# Shaping a minibinder for a thioredoxin domain-containing protein

Target, a thioredoxin domain-containing protein from Chitinophagaceae: MGCNDHLAKLKTGKEGQVLPRVNLLLMDSTTQINTSNIPIGKPIVIFLFSPYCPYCQAQTREIIDKQAELSEIRFYMVSAFPISTLKEYYKMFNLEKYPNITVAQDKQGFFRTYLNPPGFPYQAIYGRDKKLLYAFLGIVKLDNIKDFISQ

Starting binder, 70 residues: DIEKIIEIYRMMRILSEVYKLAKEAGDEEAIEFYKALLKMFLEGKLSLEEAKDYYKFLKKVLEKQKKEKQ

A model of the two together, with the target as the first chain:
């Protein structure tokens, strides 16, 4: 696991594949959702993060500071770290106030195995059809995310 | 100038407190957190207010972990 600020576009071998079916635990510690139930029609960003990575915290600040420009993007902030640590992260950024941001625990580490990220922060960008478009390691400027999605 | 020097000392004090917390907990993730903060500071990417927030975050996380293990 690495904490990285260097932007790198990655080749995952999963490009064009549909968002896999994954059960995720929400920050109330009781509600589970499945990614198969995320509707088509809006871009989806799977943001894999570590709560112990300040570059993930910087990426999170970028997302919430620019929220007015990003309201049509579904952000799923996903981590395998303990739920209590994720709740503190959730509170620190007041993430509950952003309806297009979901913070969830992937306790079994499905995305870590499936995407094999070399570190964090990591962005897997899915199109409106739920097919993988791009993956990035490091901090991605939100103007760039918007550009990638508008293709 | 003296005001910039004072700000640097305040930053180094906060980072020292982060290190102290991480070392006392014996938590490898907390030590890596400290190293990343130091790198951000040396690169000019860490503000004093951010450092204070990150310290508070780490303190709360480590306190909860200690209680959960009891």
């Amino acid at each position: 696991m690495g904490c990285n600020d260097h932007l790198a576009k990655l080749k995952t071998g999963k490009e064009g594949q549909v968002l896999p079916r994954v059960n995720l635990l929400l920050m109330d510690s009781t509600t589970q959702i499945n990614t198969s139930n995320i509707p088509i029609g809006k871009p989806i960003v799977i943001f894999l993060f570590s709560p112990y990575c300040p570059y993930c915290q910087a990426q999170t600040r970028e997302i919430i500071d620019k929220q007015a420009e990003l309201s049509e993007i579904r952000f799923y902030m996903v981590s395998a770290f303990p739920i209590s640590t994720l709740k503190e992260y959730y509170k620190m950024f007041n993430l509950e106030k952003y309806p297009n941001i979901t913070v969830a625990q992937d306790k079994q580490g499905f995305f870590r195995t499936y995407l094999n990220p070399p570190g964090f922060p990591y962005q897997a960008i899915y199109g409106r059809d739920k097919k993988l478009l791009y993956a990035f390691l490091g901090i991605v400027k939100l103007d760039n995310i918007k550009d990638f999605i508008s293709q | 100038d003296i005001e910039k020097i004072i700000e640097i000392y305040r930053m180094m004090r906060i980072l020292s407190e982060v290190y102290k917390l991480a070392k006392e907990a014996g938590d490898e993730e907390a030590i890596e957190f400290y190293k990343a903060l130091l790198k951000m500071f040396l690169e000019g990417k860490l503000s004093l207010e951010e450092a204070k927030d990150y310290y508070k975050f780490l303190k709360k996380v480590l306190e909860k972990q200690k209680k959960e293990k009891q």

The target site combines the rings of Tyr52, Pro54 and Tyr55, a largely nonpolar patch around Tyr89 and Met92, and charged Asp5, Arg61 and Glu88. The binder meets it with helices 2 and 3.

None of these binders has been made or assayed; all structures and outcomes are computed. Each mutant builds on the incumbent, the best design so far. Changes are always in the binder, and the residues they contact are the target's.

## Mutant 1

Binder Phe33 rests on target Tyr52 and Pro54, and Phe57 on Pro51, Glu88, Tyr89 and Met92. Can Phe33→Leu with Phe57→Lys out-bind the starting design?

Result: No, it is predicted to fall far short. No reliable complex emerges, plausibly because lysine brings charge into a nonpolar patch.

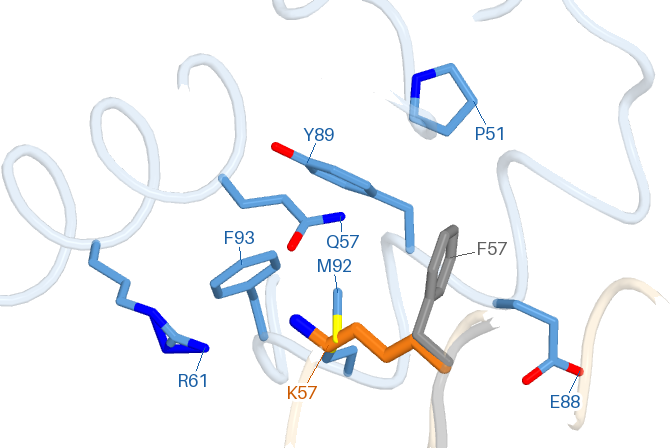
Phe57→Lys overlaid on the earlier pose, old side chain gray and new orange, with target residues including Tyr89 and Met92 in blue. These views use one predicted model apiece and draw its polar contacts as dashes; the text counts only contacts that most of the models share.

## Mutant 2

In helix 3, Tyr54 touches target Gln57 and hydrogen-bonds to Arg61, while Gln65 hydrogen-bonds to Tyr52. How would binding shift with Tyr54→Ala and Gln65→Lys?

Result: It is predicted to strengthen greatly, making this the incumbent. Lys65 keeps the hydrogen bond, and Ala54 only grazes Gln57. Binder Asp53 gains target Phe93, while Glu50 trades its Arg61 salt bridge for contact with Ala58. Removing the bulky ring may let the helix settle better.

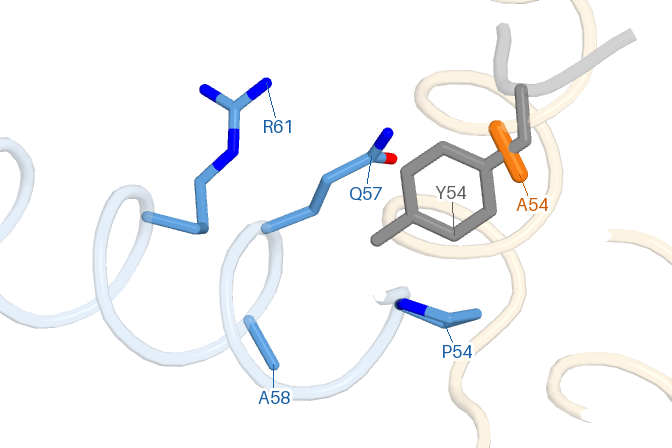
Tyr54→Ala beside target Gln57 and Arg61.

## Mutant 3

Binder Phe33 touches target Tyr52, Pro54 and Gln57; Glu43 hydrogen-bonds to Tyr55 near Asp5; Phe57 occupies the Tyr89 patch. Would Phe33→Met, Glu43→His and Phe57→Tyr help or hurt?

Result: Hurt, and badly, in the prediction. No convincing pose remains. Burying tyrosine's hydroxyl could be costly, though the other changes may contribute.

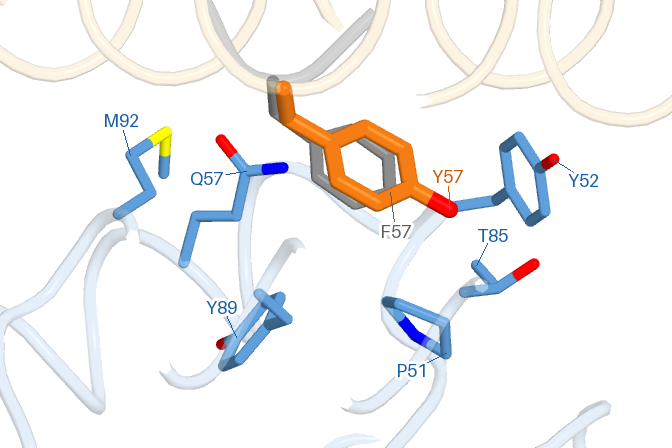
Phe57→Tyr overlaid on the earlier pose, near target Pro51, Tyr89 and Met92.

## Mutant 4

Ile2 in helix 1 has no lasting contact; in helix 2, Glu29 touches target Tyr52 and Ala36 touches Pro54. Do Ile2→Leu, Glu29→Gln and Ala36→Ile push affinity up or down?

Result: Up, as modelled, and all three carry forward. Gln29 stays on Tyr52, while Ile36 spans Cys3, Pro54 and Tyr55, probably burying more nonpolar surface. Binder Ala54 gains a backbone hydrogen bond to Gln57, although Lys65 loses its bond to Tyr52.

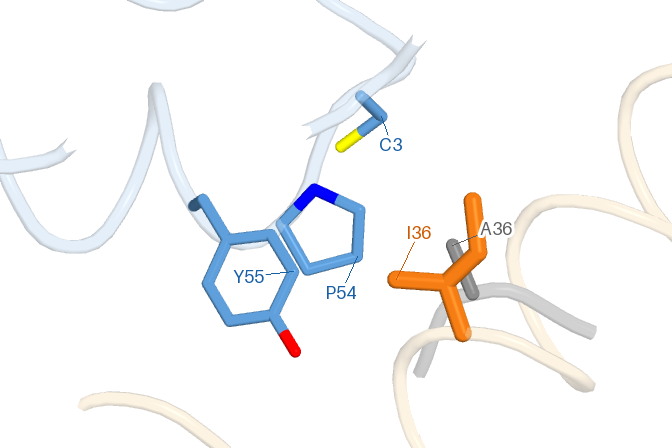
Ala36→Ile with target Cys3, Pro54 and Tyr55.

## Mutant 5

In helix 3, Asp53 forms a salt bridge with target Arg61 and touches Met92 and Phe93. Lys60 grazes Glu88, and Lys64 pairs with it. Is a mutant with Asp53→Lys, Lys60→Tyr and Lys64→Tyr worse at binding than the incumbent?

Result: Yes, far worse by prediction, with no dependable pose. Lys53 would likely repel Arg61, and tyrosines cannot offset Glu88's charge.

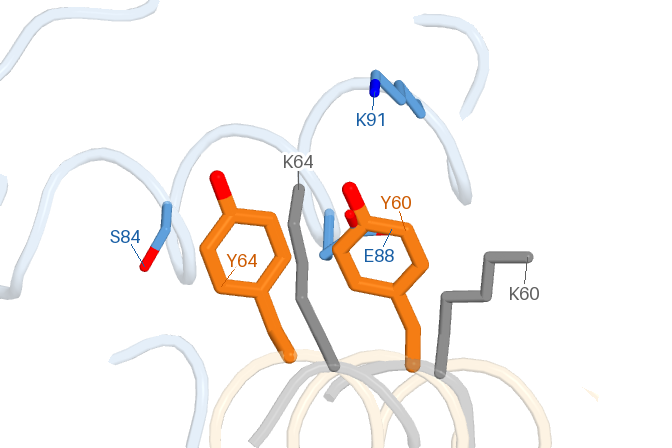
Lys60→Tyr and Lys64→Tyr overlaid on the earlier pose, near target Ser84, Glu88 and Lys91.

## Mutant 6

Binder Ala54 has its backbone bond to target Gln57, Phe57 contacts Pro51, Tyr52, Thr85 and Tyr89, and Lys64 pairs with Glu88. Can Ala54→Gln, Phe57→Met and Lys64→Met beat the incumbent?

Result: No, predicted binding falls far short, and the binder's placement is uncertain. Renewed bulk at 54 and the missing ring at 57 are both plausible causes.

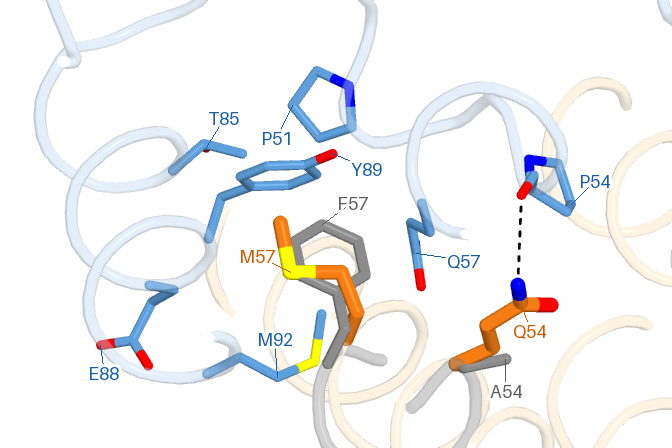
Phe57→Met and Ala54→Gln near target Pro51, Gln57 and Tyr89.

## Mutant 7

Binder Phe33 lies against target Tyr52, Pro54 and Gln57, Glu43 near like-charged Asp5, and Glu50 against Ala58. How would binding respond to Phe33→Leu, Glu43→Ile and Glu50→Ile?

Result: It is not expected to shift, so the incumbent stays. Leu33 keeps only Pro54, Ile43 makes no lasting contact, and Ile50 still meets Ala58. The ring at 33 seems dispensable, which points to Lys57 as mutant 1's problem.

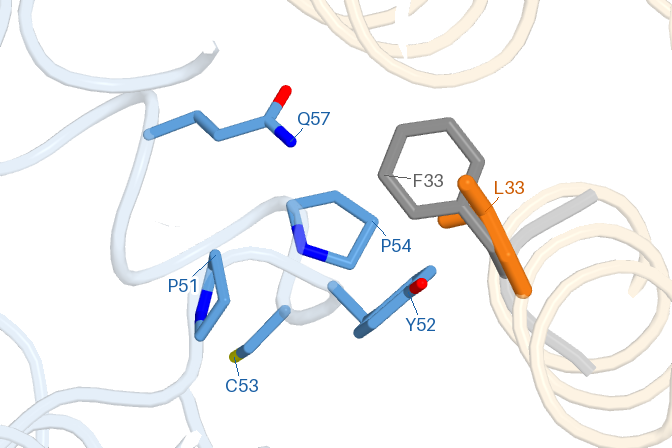
Phe33→Leu beside target Tyr52, Pro54 and Gln57.

## Mutant 8

Binder Asp53 engages target Arg61, Met92 and Phe93, while Val61, further along helix 3, touches Glu88. Would Asp53→Glu and Val61→Arg help or hurt?

Result: Hurt, with a large predicted loss. Glu53 keeps the salt bridge but loses Met92, and the new arginine touches Tyr52 and hydrogen-bonds to Thr85. Binder Ala54 loses its backbone bond, suggesting that the longer side chains displace the helix.

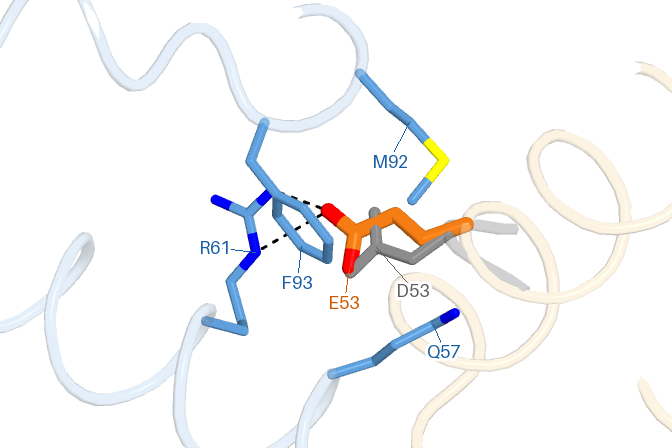
Asp53→Glu with target Arg61, Met92 and Phe93.

## Mutant 9

Binder Phe33 covers target Tyr52, Pro54 and Gln57, Glu50 touches Ala58, and Lys64 pairs with Glu88. Do Phe33→Ala, Glu50→Thr and Lys64→Met move affinity up or down?

Result: Up, by prediction, giving a new incumbent. Ala33 and Thr50 merely brush the target, while Met64 lies on Ser84 and Glu88. Binder Gln29 gains Phe81, Phe57 gains Glu88, and Leu58 gains Tyr52. Smaller side chains may let their neighbours approach, though no single change can be credited.

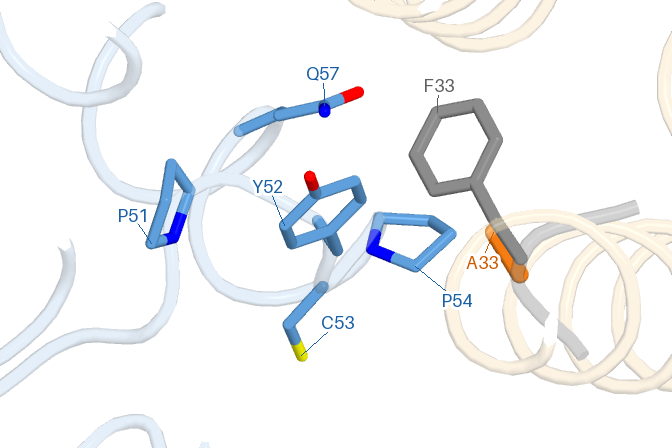
Phe33→Ala beside target Tyr52, Pro54 and Gln57.

## Mutant 10

Binder Gln29 touches target Tyr52 and Phe81, Ala33 grazes Tyr52 and Pro54, and loop residue Lys45 pairs with Asp5. Do Gln29→Lys, Ala33→Gly and Lys45→Thr make a worse binder?

Result: Yes, worse as computed. Lys29 and Gly33 keep the same partners, but Thr45 loses the salt bridge and binder Val61 leaves Tyr52 and Thr85. The missing charge pair may matter, as may glycine's tendency to loosen helices.

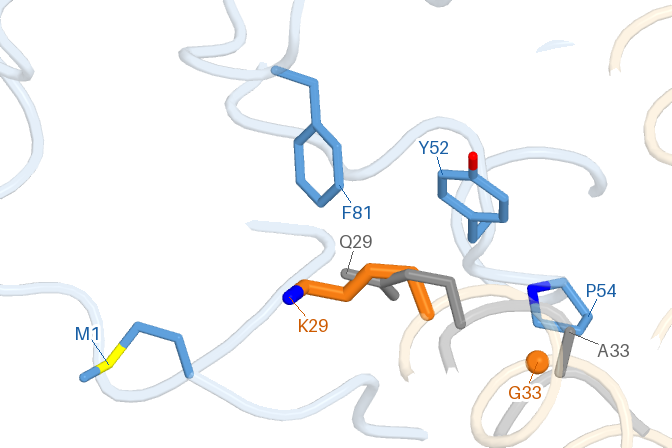
Gln29→Lys and Ala33→Gly near target Tyr52, Pro54 and Phe81.

## Mutant 11

Binder Gln29 and Ala33 both border target Tyr52, and Met64 rests on Ser84 and Glu88. Can Gln29→Tyr, Ala33→Trp and Met64→Leu out-bind the incumbent?

Result: No, the prediction falls far short, with no credible docking. Two large rings probably crowd the surface around Tyr52.

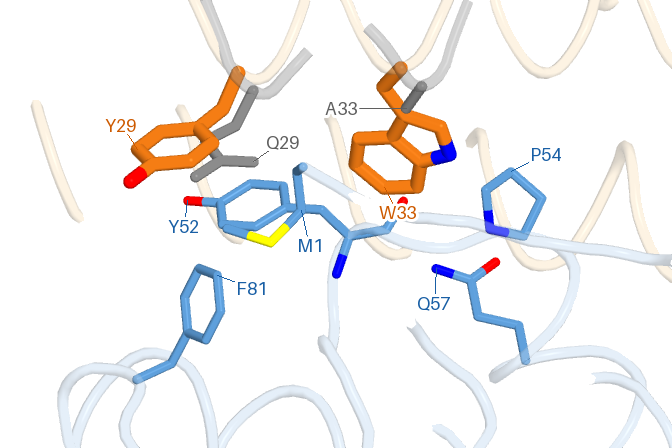
Gln29→Tyr and Ala33→Trp near target Tyr52, Pro54 and Phe81.

## Mutant 12

Leu37 in helix 2 sits on target Pro54, and Glu68 in helix 3 brushes Ser84. How would binding shift with Leu37→Phe and Glu68→Arg?

Result: It is expected to weaken. Both keep their partners, but binder Gln29 loses Phe81, Asp53 loses Met92, and Phe57 loses Glu88. The larger Phe37 may act as a wedge.

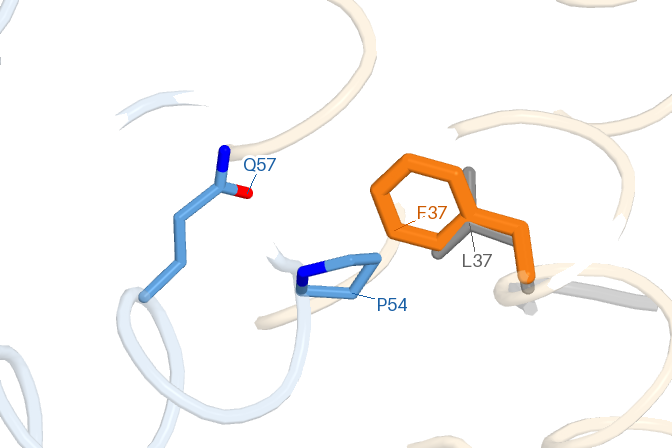
Leu37→Phe beside target Pro54 and Gln57.

## Mutant 13

Binder Asp53 pairs with target Arg61 beside Met92 and Phe93, and Phe57 nestles among Pro51, Tyr52, Thr85, Glu88, Tyr89 and Met92. Would Asp53→Val and Phe57→Leu help or hurt?

Result: Hurt, according to the model. Val53 retains only Phe93, and Leu57 only Glu88 and Tyr89. Being nonpolar apparently cannot replace a salt bridge and a broad ring.

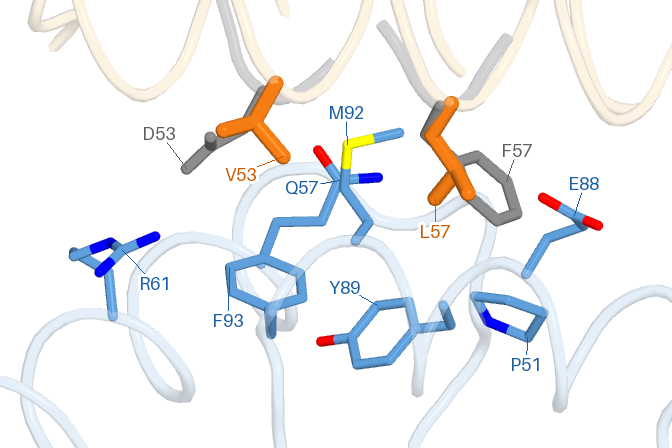
Phe57→Leu and Asp53→Val with target Arg61, Glu88, Tyr89 and Phe93.

## Mutant 14

Binder Ala33 grazes target Tyr52 and Pro54, Leu37 touches Pro54, and Ala54 has its backbone bond to Gln57. Do Ala33→Asn, Leu37→Ile and Ala54→Gln send affinity up or down?

Result: Sharply down, as predicted by the model. Asn33 presses on Tyr52 and Pro54, Ile37 keeps Pro54, and Gln54 touches Pro54 and hydrogen-bonds to Gln57. Yet binder Asp53 loses Met92, and Val61 loses Thr85 and Glu88. Added bulk may buy local contacts while lifting helix 3.

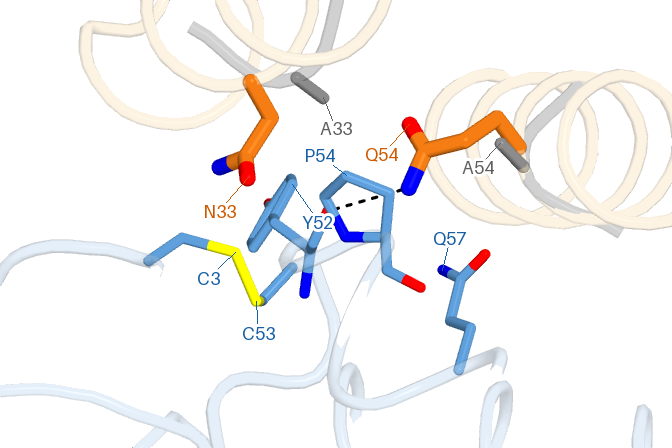
Ala54→Gln and Ala33→Asn near target Tyr52, Pro54 and Gln57.

## Mutant 15

Binder Ile36 and Leu37 both cover target Pro54, while Phe57 fills the Tyr89 patch. Is binding worse with Ile36→Thr, Leu37→Val and Phe57→Asp?

Result: Yes, it is predicted to be far worse, without a trustworthy pose. The changes strip away nonpolar surface, and burying aspartate is probably costly.

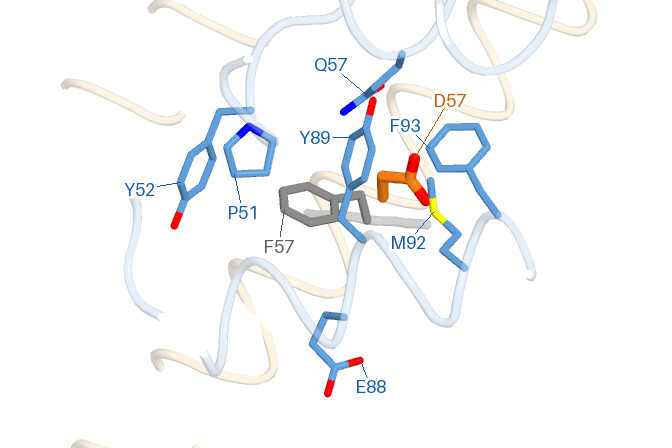
Phe57→Asp overlaid on the earlier pose, near target Glu88, Tyr89 and Met92.

## Mutant 16

Met40 in helix 2 touches target Tyr55, and Asp53 engages Arg61, Met92 and Phe93. Can Met40→Pro with Asp53→Tyr out-bind the incumbent?

Result: No, modelled binding falls far short. Pro40 still touches Tyr55, but binder Ile36 no longer does. Tyr53 keeps its neighbours without the salt bridge. That loss may compound a distortion of the helix by proline.

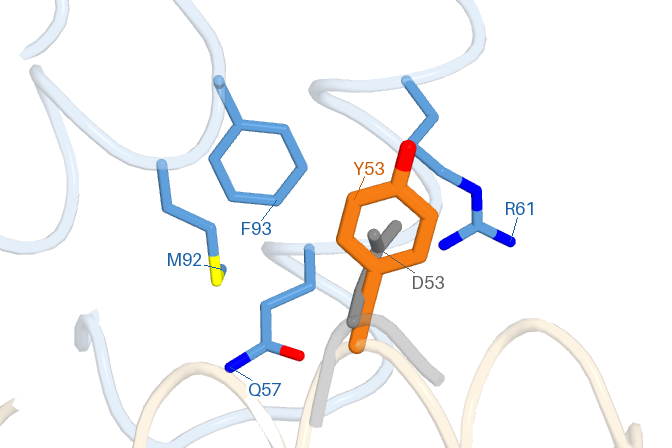
Asp53→Tyr with target Arg61, Met92 and Phe93.

## What this target wants

Mutant 9 is best overall, with a confidently modelled interface and far better predicted binding than the start. It carries Ile2→Leu, Glu29→Gln, Phe33→Ala, Ala36→Ile, Glu50→Thr, Tyr54→Ala, Lys64→Met and Gln65→Lys.

Final binder: DLEKIIEIYRMMRILSEVYKLAKEAGDEQAIEAYKILLKMFLEGKLSLETAKDAYKFLKKVLEMKKKEKQ

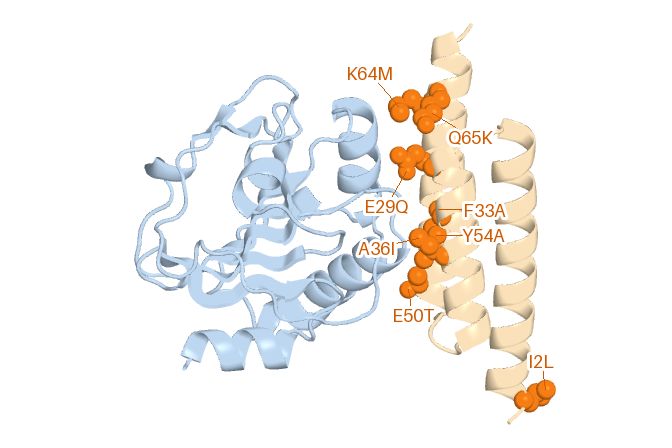
The final complex, target pale blue and binder pale orange, with changed side chains as orange spheres.

The predictions favor a nonpolar centre: binder Phe57 in the target's Tyr89 patch, supported by Leu58, Val61 and Met64, with Ile36, Leu37 and Met40 covering target Pro54 and Tyr55. Around it, they favor binder Asp53 paired with Arg61, Lys45 paired with Asp5, and Gln29 against Tyr52 and Phe81. Alanines at binder positions 33 and 54 appear to leave room for this fit.

Because changes come in groups, each preference is an inference. Still, every mutant replacing Phe57 or Asp53 fares worse. The predictions also discourage bulk at 54, a ring at 37, and glycine or proline in helix 2. A new contact seems worthwhile only if the rest of the interface stays seated.